The target is a DUF285 domain-containing protein from environmental samples, possibly a single domain of it.

Target sequence: MLGIDLYDMFHIVNDTTTLKPTTKKNTMYSFDVYQGLYYQCSKNIYIGTFDIPYKDLWTIQFKVNSDQCSVYLDDTLVSTFSLANLTQHKLQYEEDKYADQQWFLWREAKQEYESYIMEHKSTLYDPQIKYSIDQLVPDYPTYNKLMEKFERAEQLCYIEDITIDEYKLALKEIDAFVSPIIRNIVVKHT

Starting minibinder: MSEDEDEEEFEFFLDLPPRYATVEREETEDTELRAIVKAPGYRIEFEKRKDGDYIVTITVDAKEARKHGLNPARLLGGFKFKFRR

Predicted complex (target, then binder):
């Protein structure tokens, strides 16, 4: 079982980006399980799918040995997946590992940008923060311009060909606009 | 000396702010390494047993996670485990 024990990454992919606000009938979550060395999960080996019911409190346990991955939900075995032979996968990974690392860095840059936008936009919808911005300067449209800037910055998240450097530059530009405004609110109210 | 660069390490990715996660480590009689990651509404245990098997245990309290603005389903879809020998 050489080479599986320490570099076998298990990727649990739940594409919940389309968790629609469903009727109360949607009571199951489905998870795809992949085995492999890639950060980009689509290049790993699919080994199975398991479902869990919606619950407020649950425990999932993965028990992995040389031959299989066993999945338990609240101490009950729900699935067992055979582990794939990784010999060819590891050879291909050695050819691809630089590109996979670049994909990972790209994903991290995108996620950092998106998290920044969403965190600050969510904060600005707080009525107390909106009120504070509106009090900074009478007749100054800082809040409306700030929200308009965030909405335009958010559109970048829907463009597919954004590079790592473009994400970093865009983040730097929006932060240079936002930070002085937020700083003035903090100083005024502390 | 403990400067061996081949020492075992855990890598994982959680989609939550770093200030919520704490890591605890221990070794027991039957366990080579046990690490526990805690965050509001989450407990993740990593256990590498001395017999070579490993166990990952994820406990989620959805109500507690939601009180802190954490989405439990997103965290499940965003974690990975990496071990080195």
């Amino acid at each position: 079982m050489l080479g599986i024990d320490l570099y076998d990454m298990f990727h649990i992919v739940n594409d919940t980006t389309t968790l629609k606000p469903t009727t109360k009938k949607n009571t199951m979550y489905s998870f795809d399980v992949y085995q492999g060395l890639y950060y980009q999960c689509s290049k790993n080996i699919y080994i199975g799918t398991f479902d869990i019911p919606y619950k407020d409190l649950w425990t999932i346990q993965f028990k992995v040995n040389s031959d299989q991955c066993s999945v338990y939900l609240d101490d009950t075995l729900v699935s067992t997946f055979s582990l794939a032979n990784l010999t060819q996968h590891k050879l291909q990974y050695e050819e691809d590992k630089y590109a996979d690392q670049q994909w990972f860095l790209w994903r991290e840059a995108k996620q950092e940008y998106e998290s920044y936008i969403m965190e600050h936009k969510s904060t600005l919808y707080d009525p107390q923060i909106k009120y504070s911005i509106d009090q900074l300067v009478p007749d100054y449209p800082t809040y409306n311009k700030l929200m308009e800037k965030f909405e335009r910055a958010e559109q970048l998240c829907y463009i597919e060909d954004i590079t790592i450097d473009e994400y970093k530059l865009a983040l730097k530009e929006i932060d240079a606009f936002v930070s002085p405004i937020i700083r003035n609110i903090v100083v005024k109210h502390t | 000396m403990s400067e061996d660069e081949d020492e075992e390490e855990f890598e994982f990715f959680l989609d939550l702010p770093p200030r919520y996660a704490t890591v605890e480590r221990e070794e027991t009689e039957d366990t080579e390494l046990r690490a526990i990651v805690k965050a509001p509404g989450y407990r993740i245990e990593f256990e590498k047993r001395k017999d070579g098997d490993y166990i990952v245990t994820i406990t989620v309290d959805a109500k507690e996670a939601r009180k802190h603005g954490l989405n439990p389903a997103r965290l499940l879809g965003g974690f990975k485990f990496k071990f080195r020998r």

Every structure and every effect on binding here comes from computational prediction, not measurement.

## Round 1

Problem: What would you expect the binder replacements Y54R, I58V and V60I to do to binding, if anything?

Solution: Probably nothing, so the starting design remains the template, our best design so far. The binder's positions 54, 58 and 60 lie on its fourth strand and keep their backbone hydrogen bonds to the target's V64, I60 and W58. Such bonds can survive a change of side chain, which may explain why losing the tyrosine's contact with target V64 is tolerated.

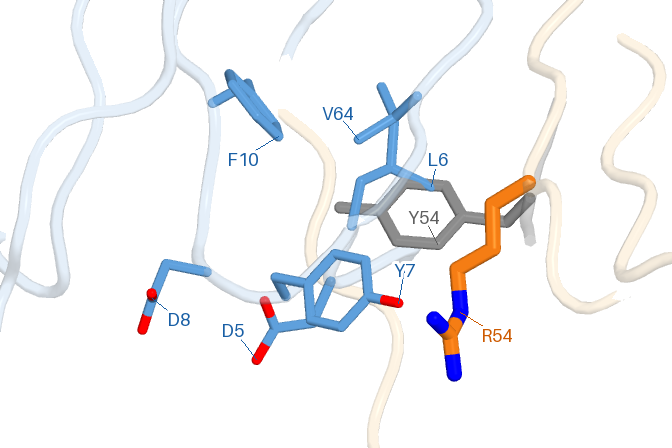
Y54R near target F10 and V64, with the old side chain gray, the new one orange and target residues blue. The close-ups each come from a single predicted structure, whose polar contacts are dashed; a bond that most other predictions lack is treated as absent in the text.

## Round 2

Problem: Is the combination of R74K, K80R and R85S neutral for binding?

Solution: Yes, it is predicted to be neutral, and the template stays. On the binder's fifth strand, R80 hydrogen-bonds to target H11 but brings its positive charge near target R107, so gain and cost may cancel. Binder position 74 had little contact to lose, and S85 gives up target L6.

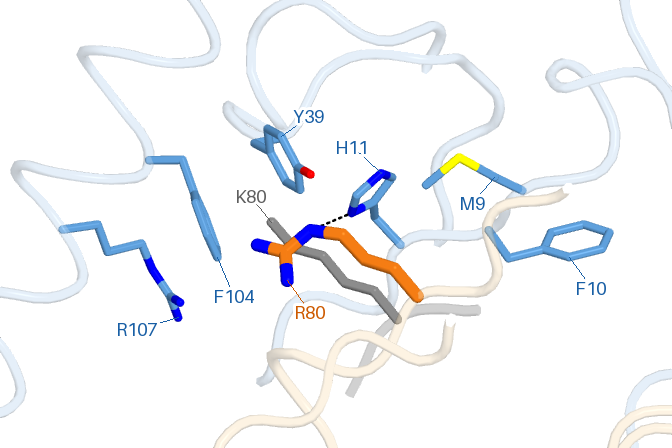
K80R with target H11, Y39 and R107.

## Round 3

Problem: Would D15E, A62N and K82Y hurt the binder's grip?

Solution: No, predicted binding holds steady, and we keep the template. The binder's loop residue 15 loses its hydrogen bond to target Q111. Meanwhile N62, in the first helix, reaches the target's K55 backbone, and Y82 settles against target H11 and Y39. These new contacts bring no net benefit.

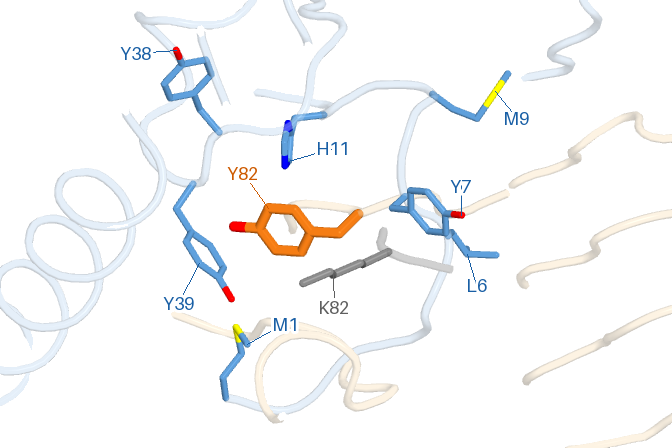
K82Y with target L6, H11 and Y39.

## Round 4

Problem: Does a variant with D61Y, A62H and F79V gain or lose affinity relative to the template?

Solution: It gains predicted affinity and becomes the template. Binder A62 touched only target D56. H62 keeps that backbone bond, adds another hydrogen bond to the target's K55 backbone and spreads against its Y54, K55 and W58. A polar ring plausibly suits this mix of backbone and aromatic groups. Binder Y61 meets target L57 as the aspartate did, but is a more natural partner for leucine, while V79 largely withdraws from target I12. The pose also shifts, so we cannot credit one replacement.

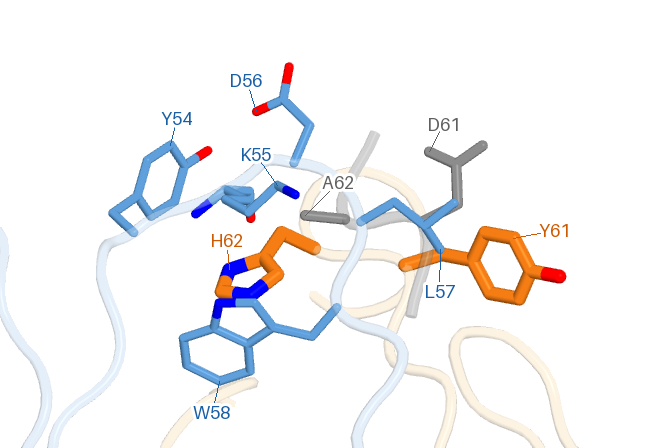
A62H and D61Y with target Y54, K55, D56, L57 and W58.

## Round 5

Problem: What should K80M, K82G and R84T do to the strength of binding?

Solution: Probably nothing; the template stands. Binder M80 removes the like charge near target R107 and lies against target M9, H11 and Y39. However, G82 surrenders the lysine's packing with target Y7 and M9, and T84 trades target L6 for M9. The effects along this strand may offset each other.

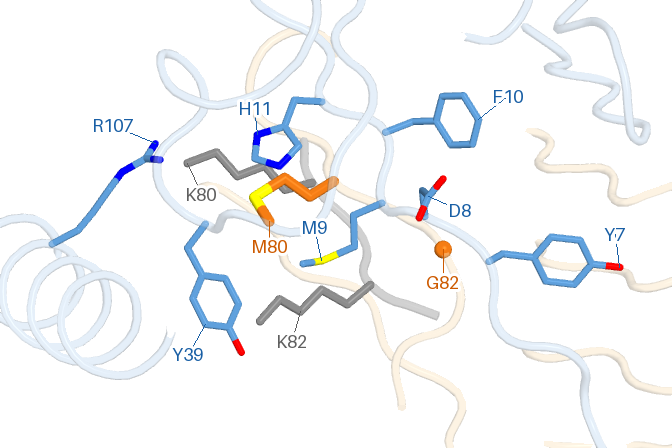
K80M and K82G with target Y7, M9, H11, Y39 and R107.

## Round 6

Problem: Are D15T, H62L and F81L, taken together, a neutral change?

Solution: No, they are predicted to be detrimental and are dropped. Binder T15 loses the salt bridge to target R107 and the hydrogen bond to Q111. Binder L62 has no polar side chain to offer the target's K55 backbone, and L81 loses the aromatic contact with target F10. Any of these could contribute.

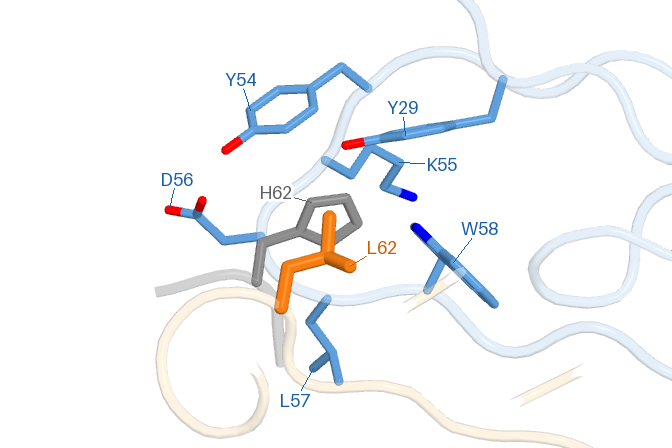
H62L with target Y29, Y54, K55, D56 and W58.

## Round 7

Problem: Would F13A, I55E and R84M loosen the binder's hold?

Solution: No, the modelled hold is about the same, and the template is retained. Binder A13, on the first strand, leaves target Y39 and F104; E55 keeps target K63 but loses Q61; and M84 leaves target L6. The shifted pose restores contacts with target V64 and N65, perhaps compensating.

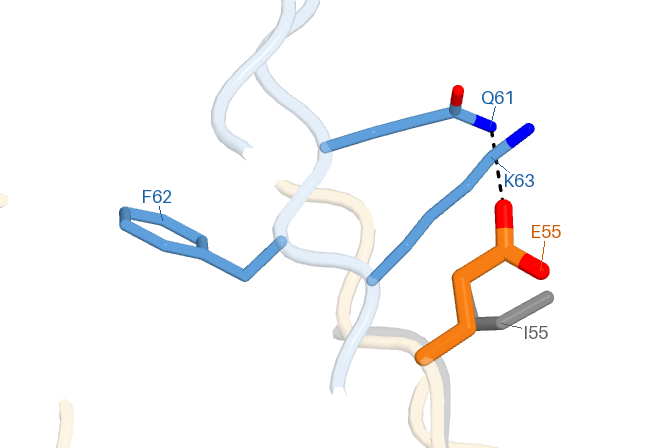
I55E with target Q61, F62 and K63.

## Round 8

Problem: Do D53S, I55T and K63E raise or lower affinity?

Solution: Neither; predicted affinity is conserved, as is the template. Binder S53 rests against target N65, and T55 still reaches target K63. Binder E63 puts a negative charge near target D56 without evident cost. These positions seem tolerant.

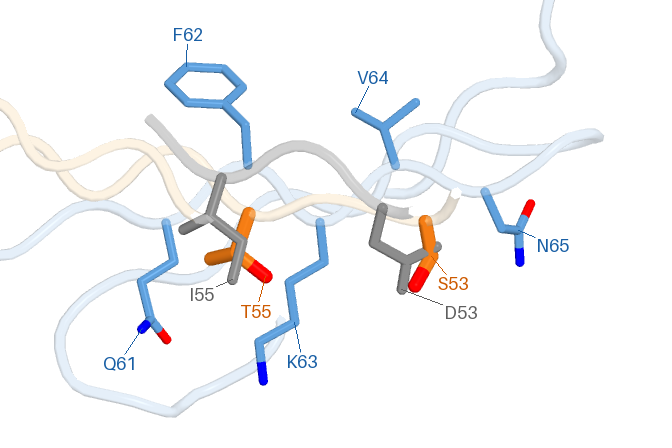
I55T and D53S with target Q61, K63 and N65.

## Round 9

Problem: What effect, if any, would you expect from R19E, K63L and G78S?

Solution: Probably none, so we continue with the same template. The original binder residues only graze target Y116, D56 and I12, respectively, and their replacements add little. Binder D15 also loses its salt bridge to target R107, suggesting that this bridge is dispensable.

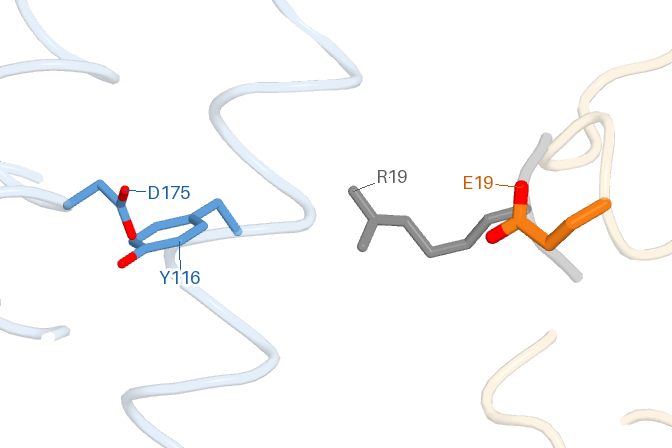
R19E with target Y116 and D175.

## Round 10

Problem: Is the set Y54H, L76A and R84M neutral for binding?

Solution: No, it is predicted to be highly detrimental and is discarded. Binder L76, in the second helix, nestles against the target's hydrophobic F31, W58 and I60. Alanine is too short to fill that space, and in the shifted pose it meets target F10 instead. L76A is the likeliest cause, since binder H54 keeps its backbone bond and R84M was tolerated in round 7.

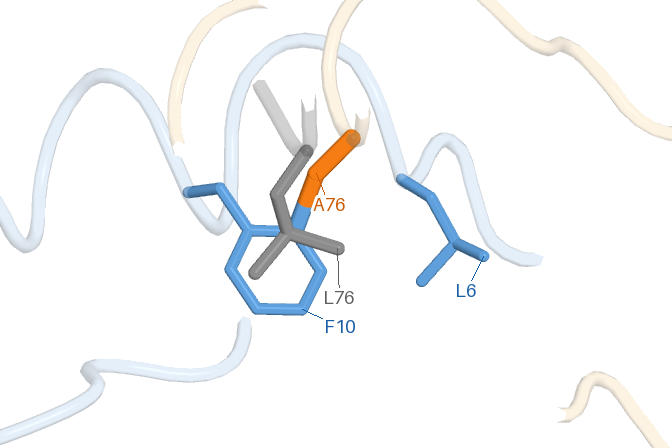
L76A with target L6 and F10, the old binder laid onto the new pose.

## Round 11

Problem: Would P17T, K80Y and F81K hurt the binder's grip?

Solution: Yes, they weaken predicted binding greatly, and the template stays. Binder T17 loses the proline's contact with target S115, and Y80 only brushes target H11. Binder K81 abandons target F10 as the pose shifts. A charged side chain is a poor partner for that ring, making F81K a plausible but unproven culprit.

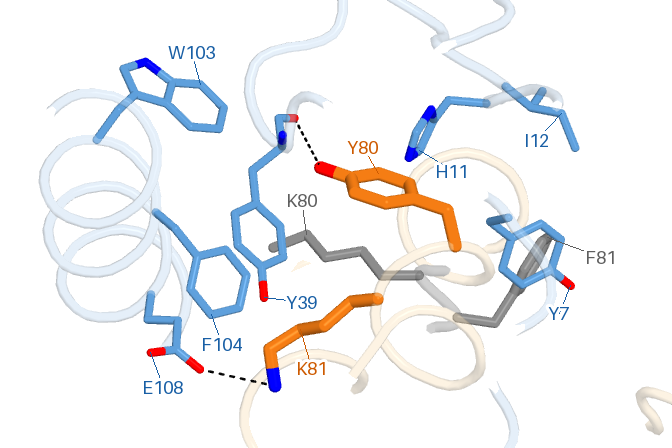
F81K and K80Y with target Y7, H11 and F104, the old binder laid onto the new pose.

## Round 12

Problem: Does the variant with H62I, F81V and K82I gain or lose affinity?

Solution: It loses predicted affinity and is set aside. Binder I62 retains target D56 and W58 but loses Y54 and the hydrogen bond to K55. Binder V81 and I82 move from target F10, Y7 and M9 toward I4, suggesting that the strand slips out of register. As in round 6, positions 62 and 81 change together, so we cannot separate their effects.

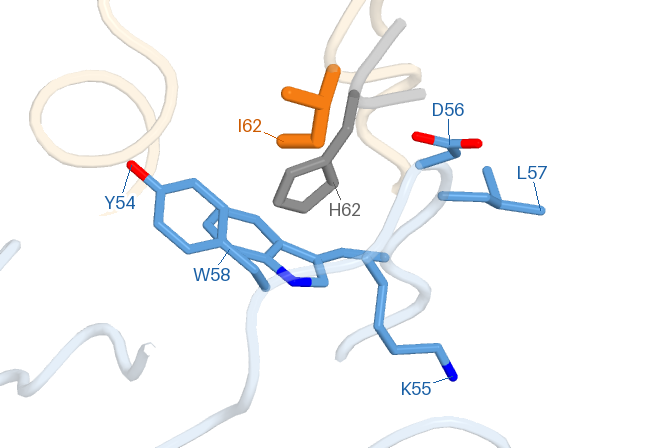
H62I with target Y54, K55, D56 and W58.

## Round 13

Problem: What would you expect I58V, V60I and K80S to do to binding?

Solution: Probably strengthen it, and this variant becomes the template. Binder V58 and I60 preserve the backbone pairing, although V58 gives up side-chain contact with target F62, which binder L76 now reaches. Binder S80 hydrogen-bonds to target H11 and removes the positive charge near R107.

Serine may help by doing both, since arginine offered the bond and methionine the charge relief in variants that made no headway. The other replacements appeared in the neutral round 1, but with a different template and companion, so the credit remains shared.

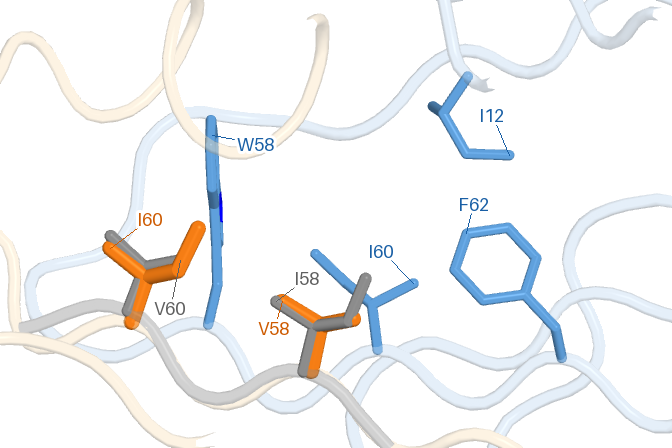
I58V and V60I with target I12, W58, I60 and F62.

## Round 14

Problem: Are Y61H, L76S and R84Q neutral in combination?

Solution: No, the prediction is weaker binding, and they are not kept. Binder H61 still touches target L57, while Q84 loses a salt bridge to target D5 and contact with Y7. Small, polar S76 leaves the target's I12, F31, W58, I60 and F62 entirely, and its backbone bonds to target R107 in a shifted pose. Together with round 10, this suggests that position 76 needs hydrophobic bulk.

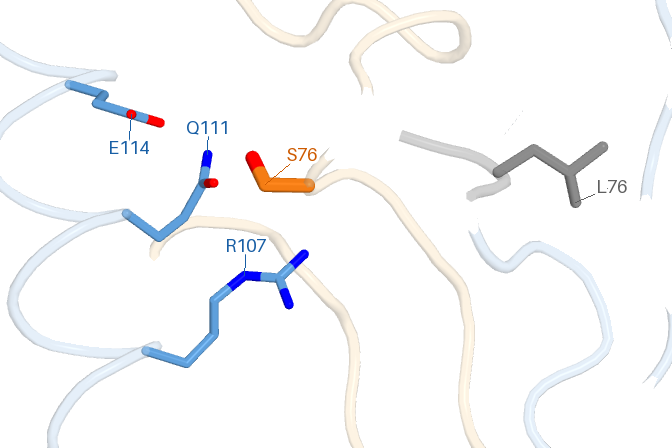
L76S with target R107, Q111 and E114, the old binder laid onto the new pose.

## Round 15

Problem: Would I55F, I60V and F83M weaken the binder's hold?

Solution: Yes, the computed hold weakens, so the template stays. Binder F55 and V60 keep their predecessors' partners. Binder M83 retains the backbone bond to target D8 but loses the ring's packing against target F10 and V64. That is the clearest local loss, although binder F13 and L76 also shed contacts.

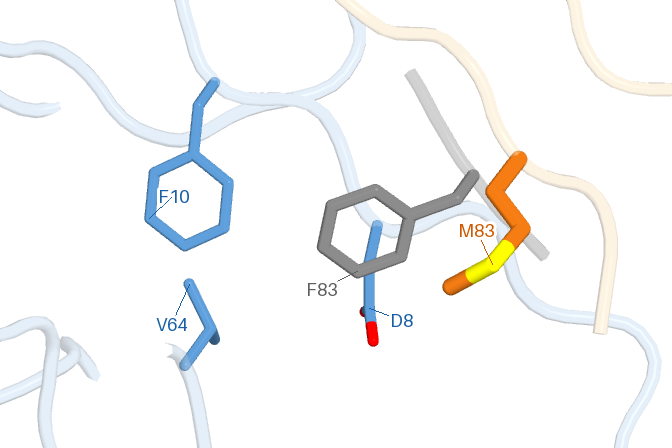
F83M with target D8, F10 and V64.

## What the target wants

The best design comes from round 13 and carries I58V, V60I, D61Y, A62H, F79V and K80S. Its interface is confidently modelled, and its predicted binding is far better than the start's.

Final minibinder: MSEDEDEEEFEFFLDLPPRYATVEREETEDTELRAIVKAPGYRIEFEKRKDGDYIVTVTIYHKEARKHGLNPARLLGGVSFKFRR

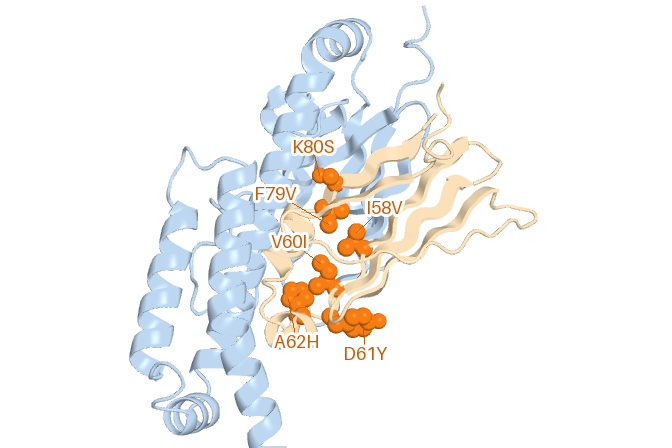
The final complex, with the target pale blue, the binder pale orange and side chains that differ from the start as orange spheres.

The predictions favor a binder that pairs backbones with two target strands: binder positions 54, 56, 58 and 60 along target V64 to W58, and positions 79, 81 and 83 along target I12 to D8.

Although no replacement was tested alone, the favored side chains are a bulky hydrophobic L76 against target F31, W58 and I60, and aromatic F81 and F83 against target F10. The predictions also favor a polar ring at binder position 62 beside the target's Y54 to D56 loop, and a small, uncharged hydrogen-bonding residue at 80 facing target H11.

Binder positions 53, 63 and 84 appear more forgiving. The changes to avoid, on these predictions, are shrinking L76, removing the rings at 81 or 83, and making position 62 aliphatic.